# Substitutions in a minibinder designed against a Nesterenkonia YlxR family protein

The starting design is an 89-residue minibinder that lays its first two helices against an arginine-rich surface of the target, a YlxR family protein from Nesterenkonia.

Target: MVPIRTCVGCRSQTEQDSAVRFVLDGDQVVLDAERKRPGRGAWLHRSRQCFETALKRRSFNRAFRKPVDTAQLAFEDFERLTTAKKAGWKEMNTR

Starting design: SREYRNMLIELIKEYIEFIDKAKTKKEVVDDLEDIVDTAKETGDRRLTRRIKRKVNRAKRRFRRTGDLEQLKRDAKRIARIVLNFLENN

Here is the predicted structure of the unmutated complex.
């Protein structure tokens, strides 16, 4: 059974595998693409809308219960990591 | 903590500014949801229930009237309840 997480962007629930985990490194919000970093996690759907909503509404501040730094987060990095992981298994399957 | 409460105060003030600038029902409802979430972060269950009830009432009034400016006034009133709680507790 896959854990269920609440997206901090849209507040809807999603399966963990369909979401991306973020954690703190000091005050900086960083991607945790492999879900191996310790600490409190925040989760987003794999969508531009949820990513942009979370930034606009400062959802990470509430999720981590303090002011946090999101300046280094870019949707392109978020999307690329997700896409590269899925594309990798598909490319191997064609061989 | 005092820093955490100060952060919530600043968030509520920002939501009031967003409500003032809002041009659509969706924008105001998004601000109302952030206000509810901020009330939850106070840890006070009575406040949170009060805020949720007021948000639902404001949404029902808007469904009946279509009056966006009234929805914005209701939303700001609700935000100020949370702000006052944070500043006095």
């Amino acid at each position: 059974m896959v854990p269920i997480r609440t997206c901090v962007g849209c507040r809807s629930q999603t399966e963990q595998d369909s979401a991306v985990r973020f954690v703190l490194d000091g005050d900086q919000v960083v991607l945790d693409a492999e879900r191996k970093r310790p600490g409190r996690g925040a989760w987003l759907h794999r969508s531009r809308q949820c990513f942009e909503t979370a930034l606009k509404r400062r959802s990470f501040n509430r999720a981590f219960r303090k002011p946090v730094d999101t300046a280094q987060l870019a949707f392109e990095d978020f999307e690329r990591l997700t896409t590269a992981k899925k594309a990798g298994w598909k490319e191997m399957n064609t061989r | 903590s005092r820093e955490y409460r100060n952060m919530l105060i600043e968030l509520i003030k920002e939501y009031i500014e967003f409500i003032d600038k809002a041009k659509t029902k969706k924008e105001v409802v998004d601000d109302l949801e952030d206000i509810v979430d901020t009330a939850k972060e106070t840890g006070d269950r009575r406040l949170t229930r009060r805020i949720k009830r007021k948000v639902n009432r404001a949404k029902r009034r808007f469904r009946r009237t279509g009056d966006l400016e009234q929805l914005k006034r209701d939303a700001k009133r609700i935000a100020r309840i949370v702000l006052n709680f944070l500043e006095n507790n």

On binder helix 1, Y4 rests on target R65, M7 on target N61, R65, K66 and P67, and L11 on target R58 and R62. Binder E14 lies against target R58 in a salt bridge, and binder Y15 hydrogen-bonds to target R62.

Helix 2 presents an acidic face. Its salt bridges run from D30 to target R57, from D34 to target R11, R57 and R62, from D37 to target R11 and R62, and from E41 to target R65. Binder E33 also touches target R11.

All structures here are computed, and every verdict on binding comes from a predicted interface score rather than a measurement. Substitutions are always in the binder. Each mutant is made from and compared with the reference, the best design up to that point, and its changes are kept only if it becomes the new reference.

## Y15→F and E41→M

The double mutant Y15→F, E41→M is far inferior to the starting design by the score. It has no reliably modelled pose. Phenylalanine lacks the hydroxyl that Y15 offers target R62, and methionine lacks the charge that pairs E41 with target R65. Either loss could be responsible.

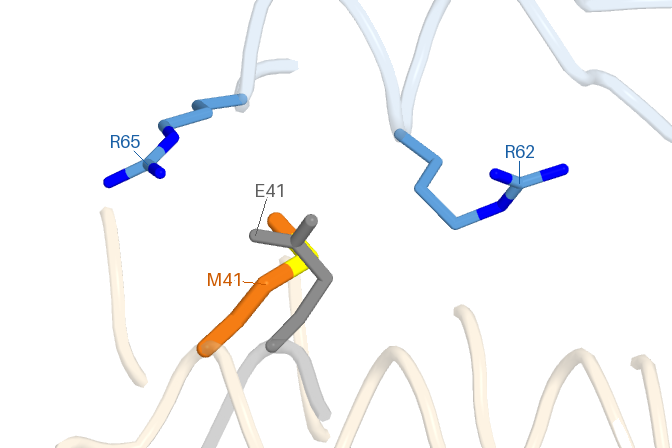
E41→M beside target R62 and R65, with the old side chain in gray, the new one in orange and target residues in blue. Dashes in these pictures mark polar contacts in a single prediction; some don't hold up in repeat predictions, and the text doesn't count them.

## E14→M

E14→M is predicted to strengthen binding, and this mutant becomes the reference. The salt bridge to target R58 disappears, but methionine keeps the packing there and extends it to target R57, which binder D34 stops packing against. Arginine has a hydrocarbon stem beneath its charged tip, and covering these stems may be worth more here than an ion pair.

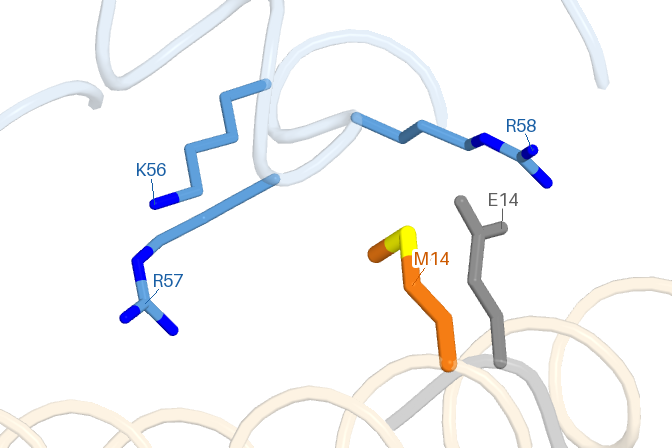
E14→M with target K56, R57 and R58.

## Y4→D and M14→D

Combining Y4→D with M14→D is predicted to weaken binding greatly. In the reference, Y4 lies against target R65 and hydrogen-bonds to it, while M14 covers target R57 and R58. The mutant cannot be placed with confidence. Aspartate complements the target's charge but is probably too short and polar to replace the packing at one or both positions.

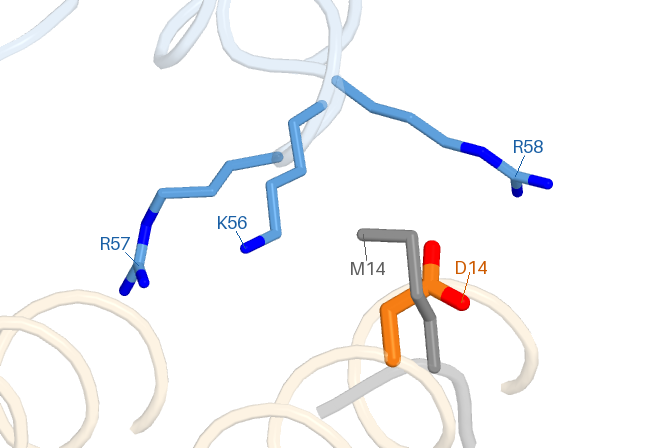
M14→D with target K56, R57 and R58.

## M14→I

By the score, M14→I is far inferior to the reference. No dependable pose emerges to replace the contacts of M14 with target R57 and R58. Isoleucine is also hydrophobic, but it is shorter and branches next to the backbone. Since glutamate and methionine both pack here, the site appears to need a long, flexible chain.

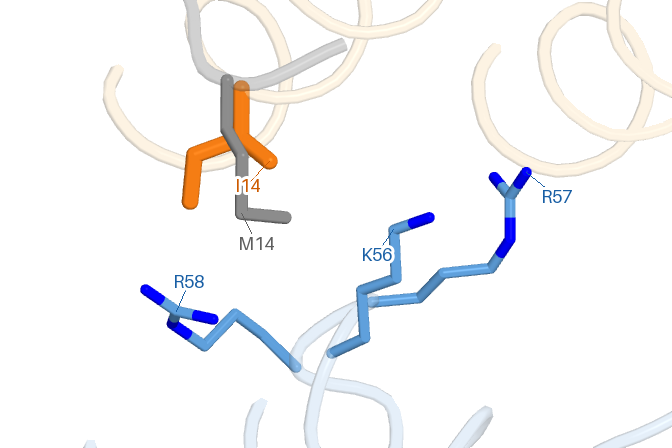
M14→I with target K56, R57 and R58.

## D37→S

D37→S leaves predicted binding essentially unchanged, and the reference stands. Serine still touches target R62 but gives up the salt bridges to target R11 and R62. The negative charge at this position therefore seems dispensable, although the arginines are close by.

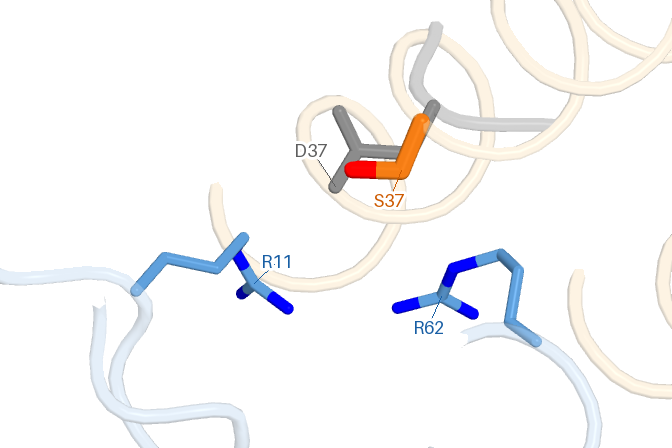
D37→S with target R11 and R62.

## F18→H

A large weakening of binding is predicted for F18→H. In the reference, F18 of helix 1 sits against target K56 and R57, whereas the mutant's position on the target is uncertain. Histidine's smaller, more polar ring is plausibly a poorer cover for the hydrocarbon portions of lysine and arginine.

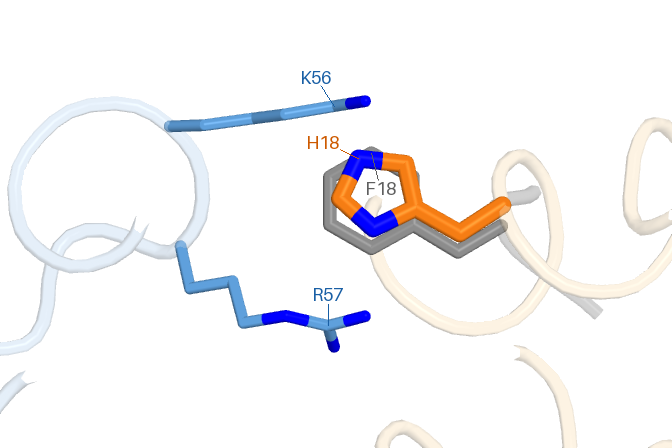
F18→H with target K56 and R57.

## D34→F

The D34→F mutant is far inferior by the score. D34 forms salt bridges with target R11, R57 and R62, and with phenylalanine in its place the complex is not confidently modelled. The substitution removes charge and adds bulk, either of which could disturb this cluster of arginines.

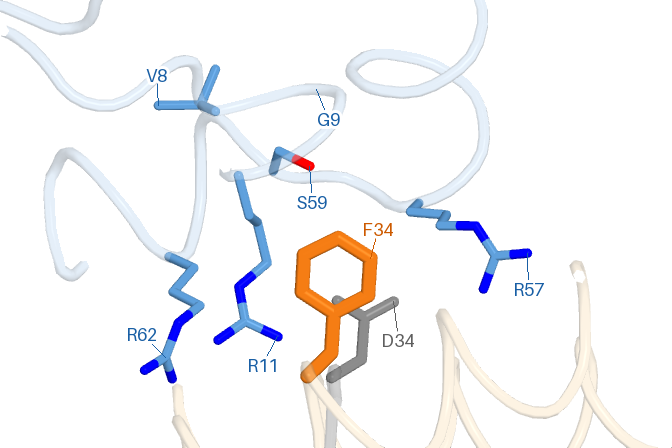
D34→F among target V8, G9, R11, R57, S59 and R62.

## D34→S

D34→S is predicted to weaken binding severely. Serine cannot form the salt bridges to target R11, R57 and R62, and no reliable pose is found. Because a small residue does poorly too, crowding alone is unlikely to explain the sensitivity of this position.

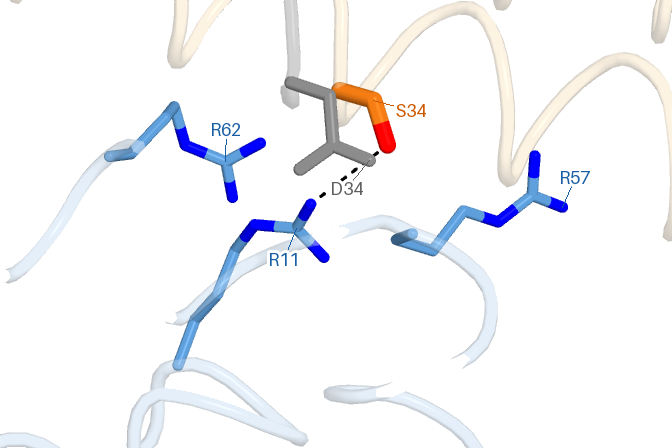
D34→S with target R11, R57 and R62.

## D34→N

With D34→N, the design is far inferior to the reference by the score. Asparagine hydrogen-bonds to target R11 and R62 but loses the link to target R57, against which binder Y15 now packs. As asparagine has nearly the shape of aspartate, the common thread among the substitutions at position 34 appears to be the missing negative charge.

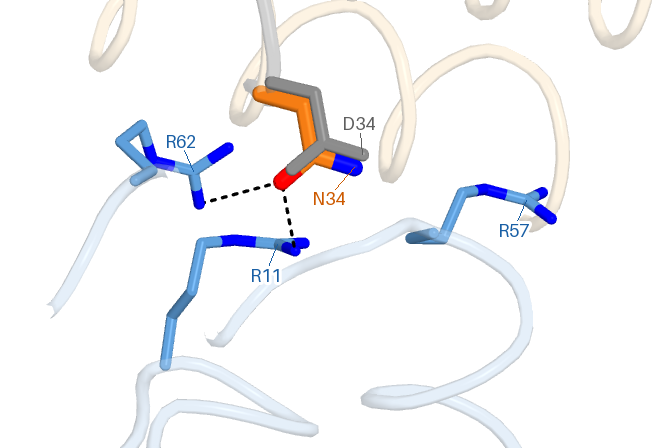
D34→N with target R11, R57 and R62.

## M7→E

M7→E is expected to weaken binding greatly. Methionine lies against target N61, R65, K66 and P67, while the mutant has no well-defined placement. Despite the basic neighbors, a carboxylate may be costly to shield from water against proline and the stems of these side chains.

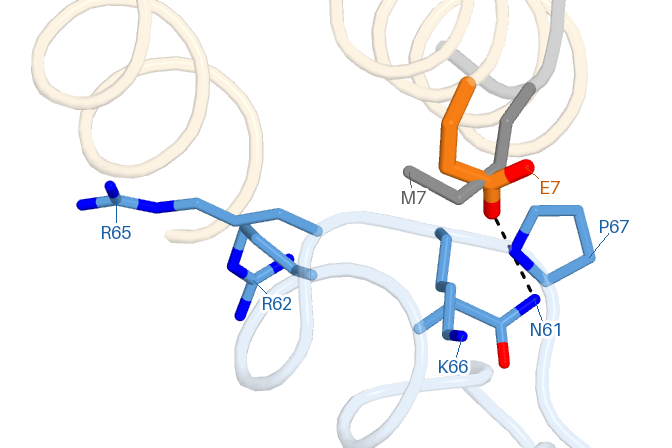
M7→E with target N61, R62, R65, K66 and P67.

## F18→Y and E27→T

Together, F18→Y and E27→T make a mutant that is far inferior by the score. Tyrosine trades the packing on target K56 and R57 for a hydrogen bond to the K56 backbone. E27 on helix 2 only grazes target R57, and threonine makes no lasting contact. Binder D34 regains its packing on R57. Lost packing at position 18 is a plausible cause, but a contribution from position 27 cannot be excluded.

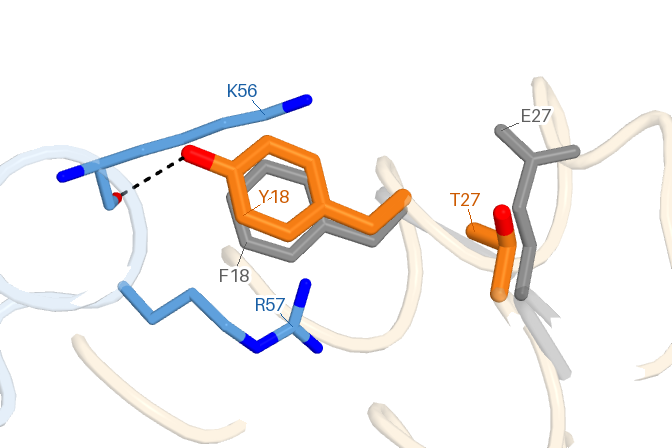
F18→Y and E27→T with target K56 and R57.

## F18→I

F18→I is predicted to weaken binding, though more moderately than F18→H. Isoleucine keeps the contact with target K56 but not with R57, and binder E41 loses its packing on target R62. The variants at position 18 suggest that a nonpolar side chain helps and that the broad, flat ring of phenylalanine best spans K56 and R57.

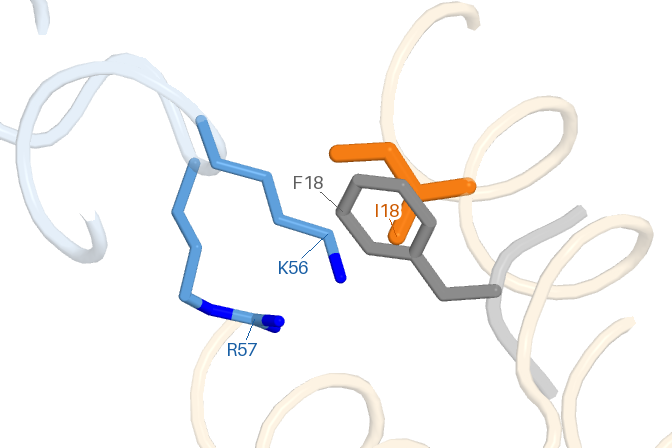
F18→I with target K56 and R57.

## Y4→F and D37→R

The mutant carrying Y4→F and D37→R is superior by the score, and both substitutions pass into the new reference. F4 still rests on target R65, without the hydrogen bond. Binder R37 packs against target R11 and R62, bringing like charges close where there had been salt bridges.

The surrounding contacts also shift. Binder E3 now touches target K66, M7 reaches target R62, and T38 hydrogen-bonds to R62. Binder E33 leaves target R11, and the salt bridges from D34 to target R62 and from E41 to target R65 are lost.

Arginines can stack despite their charge, and the result fits the earlier indifference to D37→S. Neither substitution is tested alone, however, so neither can be assigned the gain.

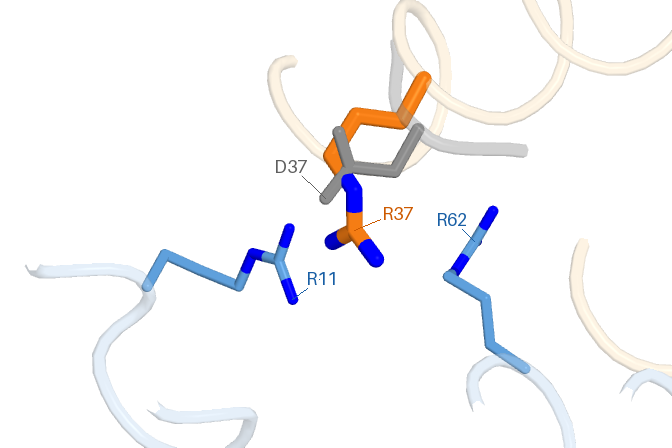
D37→R with target R11 and R62.

## M7→A

M7→A is inferior by the score. Alanine still touches target K66 and P67 but no longer reaches N61, R62 or R65. A lone methyl group may fill too little of this site.

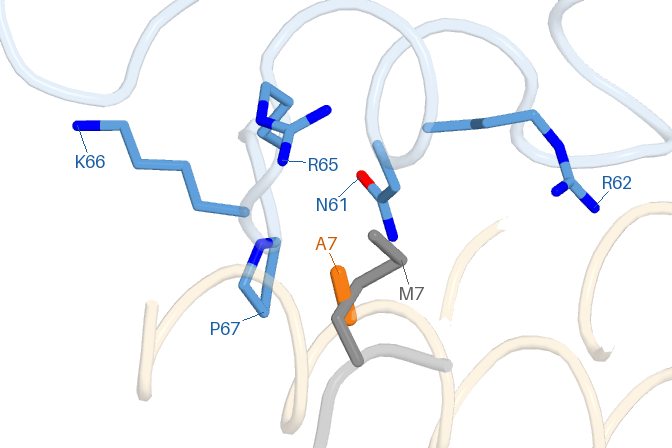
M7→A with target N61, R62, R65, K66 and P67.

## E41→R

For E41→R, the prediction is much weaker binding. In the current reference, E41 lies against target R62 and forms a salt bridge with it. The mutant yields no trustworthy pose. Charge reversal removes that pairing and probably adds repulsion, so the tolerance for arginine at position 37 does not extend one helical turn further.

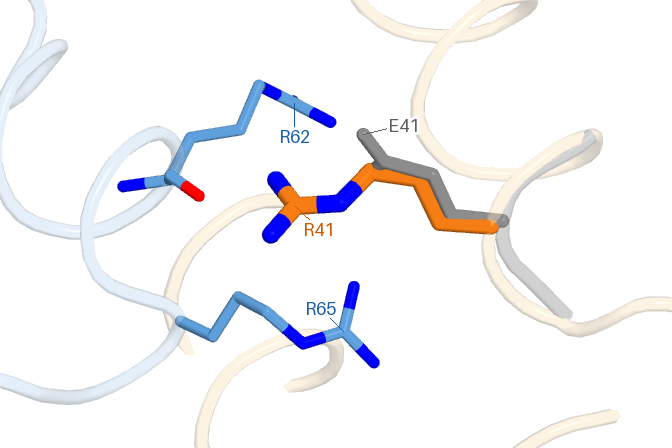
E41→R, laid onto the reference pose, with target R62 and R65.

## E41→T

E41→T is far inferior to the reference by the score. Threonine is short and neutral, so it cannot reproduce the salt bridge to target R62, and the pose is unresolved. Repulsion cannot account for this result, which suggests that the charge and reach of glutamate are themselves useful. The mutant containing E41→M fits that reading.

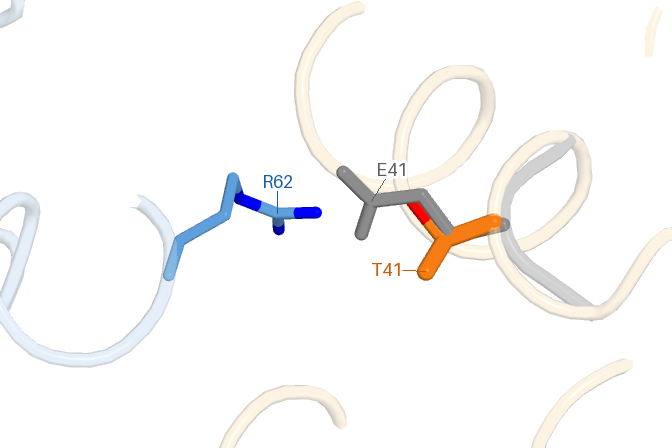
E41→T, laid onto the reference pose, with target R62.

## L11→G and D31→S

Pairing L11→G with D31→S is predicted to weaken binding sharply. In the reference, L11 packs against target R58 and R62, and D31 on helix 2 forms a salt bridge with target R57. The mutant is not placed reliably. Glycine removes the side chain and tends to destabilize helices, while serine removes a charge, and their effects cannot be separated.

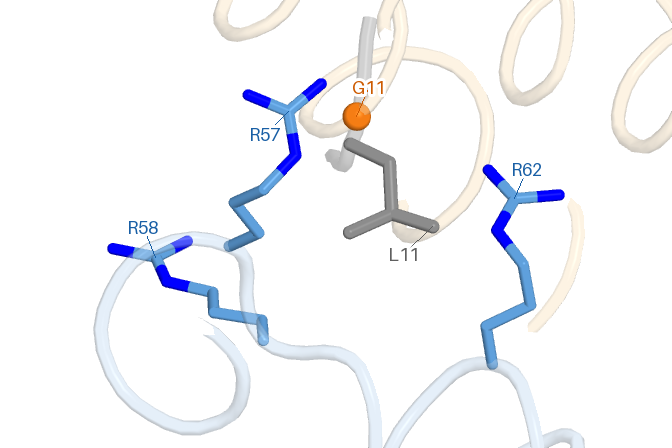
L11→G with target R57, R58 and R62.

## M7→T

M7→T is predicted to strengthen binding and is carried forward into the reference. Threonine sits against target N61 and K66, giving up methionine's contacts with R62, R65 and P67. The contacts do not explain the gain. One possibility is that a compact, neutral side chain fits well here, being larger than alanine and free of glutamate's charge.

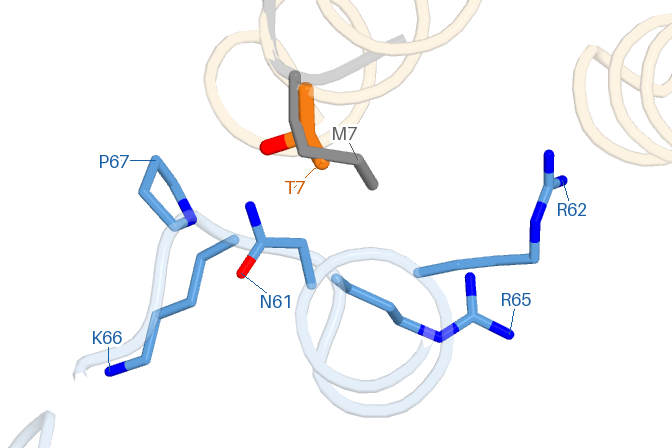
M7→T with target N61, R62, R65, K66 and P67.

## F4→L and L8→M

By the score, the F4→L, L8→M mutant is far inferior, so the reference is retained. Leucine still packs on target R65. L8 only brushes target R62, and methionine holds no consistent contact, while binder D34 gains a hydrogen bond to R62 involving the backbone. These modest changes do not explain so large a drop. Loss of the aromatic ring or altered packing within the binder could each contribute.

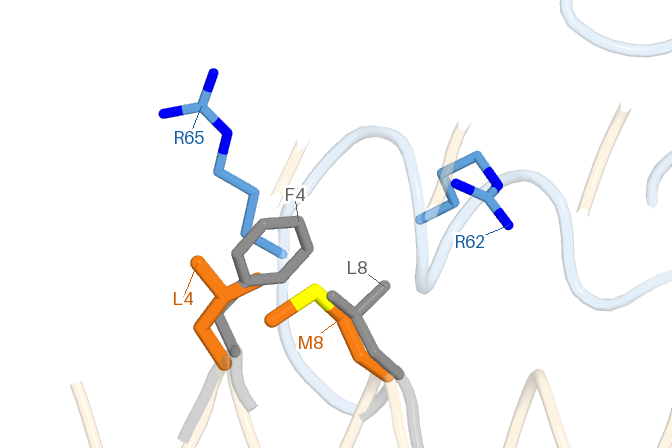
F4→L and L8→M with target R62 and R65.

## The resulting design

The best design carries Y4→F, M7→T, E14→M and D37→R. It is far superior to the starting design by the score, and its interface is predicted with confidence.

Final design: SREFRNTLIELIKMYIEFIDKAKTKKEVVDDLEDIVRTAKETGDRRLTRRIKRKVNRAKRRFRRTGDLEQLKRDAKRIARIVLNFLENN

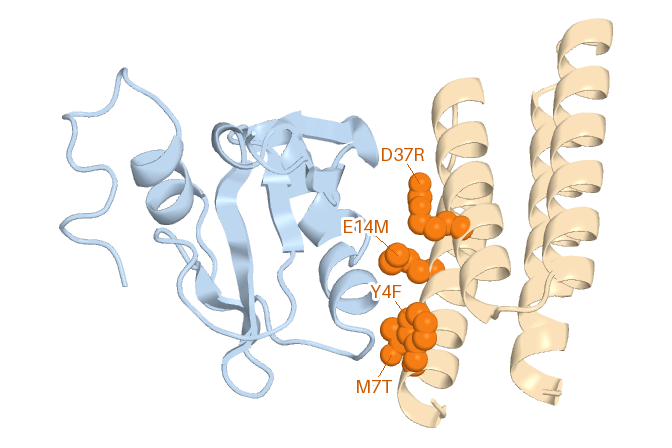
The whole final complex, with the target in pale blue, the binder in pale orange and the side chains that differ from the start as orange spheres.

## What the predictions favor against this target

Along binder helix 1, the predictions favor mostly uncharged side chains that lie against the target's arginines and lysines. Position 14 suits a long, flexible methionine over target R57 and R58, and position 18 a phenylalanine over target K56 and R57. Position 7 does best with threonine against target N61 and K66. An aromatic ring at position 4 on target R65, and L11 and Y15 at target R62, are worth keeping, although the evidence for each comes only from double mutants.

Along helix 2, the predictions favor negative charge at particular sites. The clearest are D34, which pairs with target R57 in the final design, and E41, which pairs with target R62. Binder D31 and T38 add polar contacts to R57 and R62 respectively, but their individual value is untested. Position 37 needs no acid, accepting serine and, alongside Y4→F, arginine.

The changes to avoid are removing the charge at 34 or 41, placing glutamate or alanine at 7, putting a short or branched side chain at 14, and making 18 smaller or more polar. Although the target surface is strongly basic, the models favor a few well-placed acids beside close nonpolar packing over simply adding negative charge.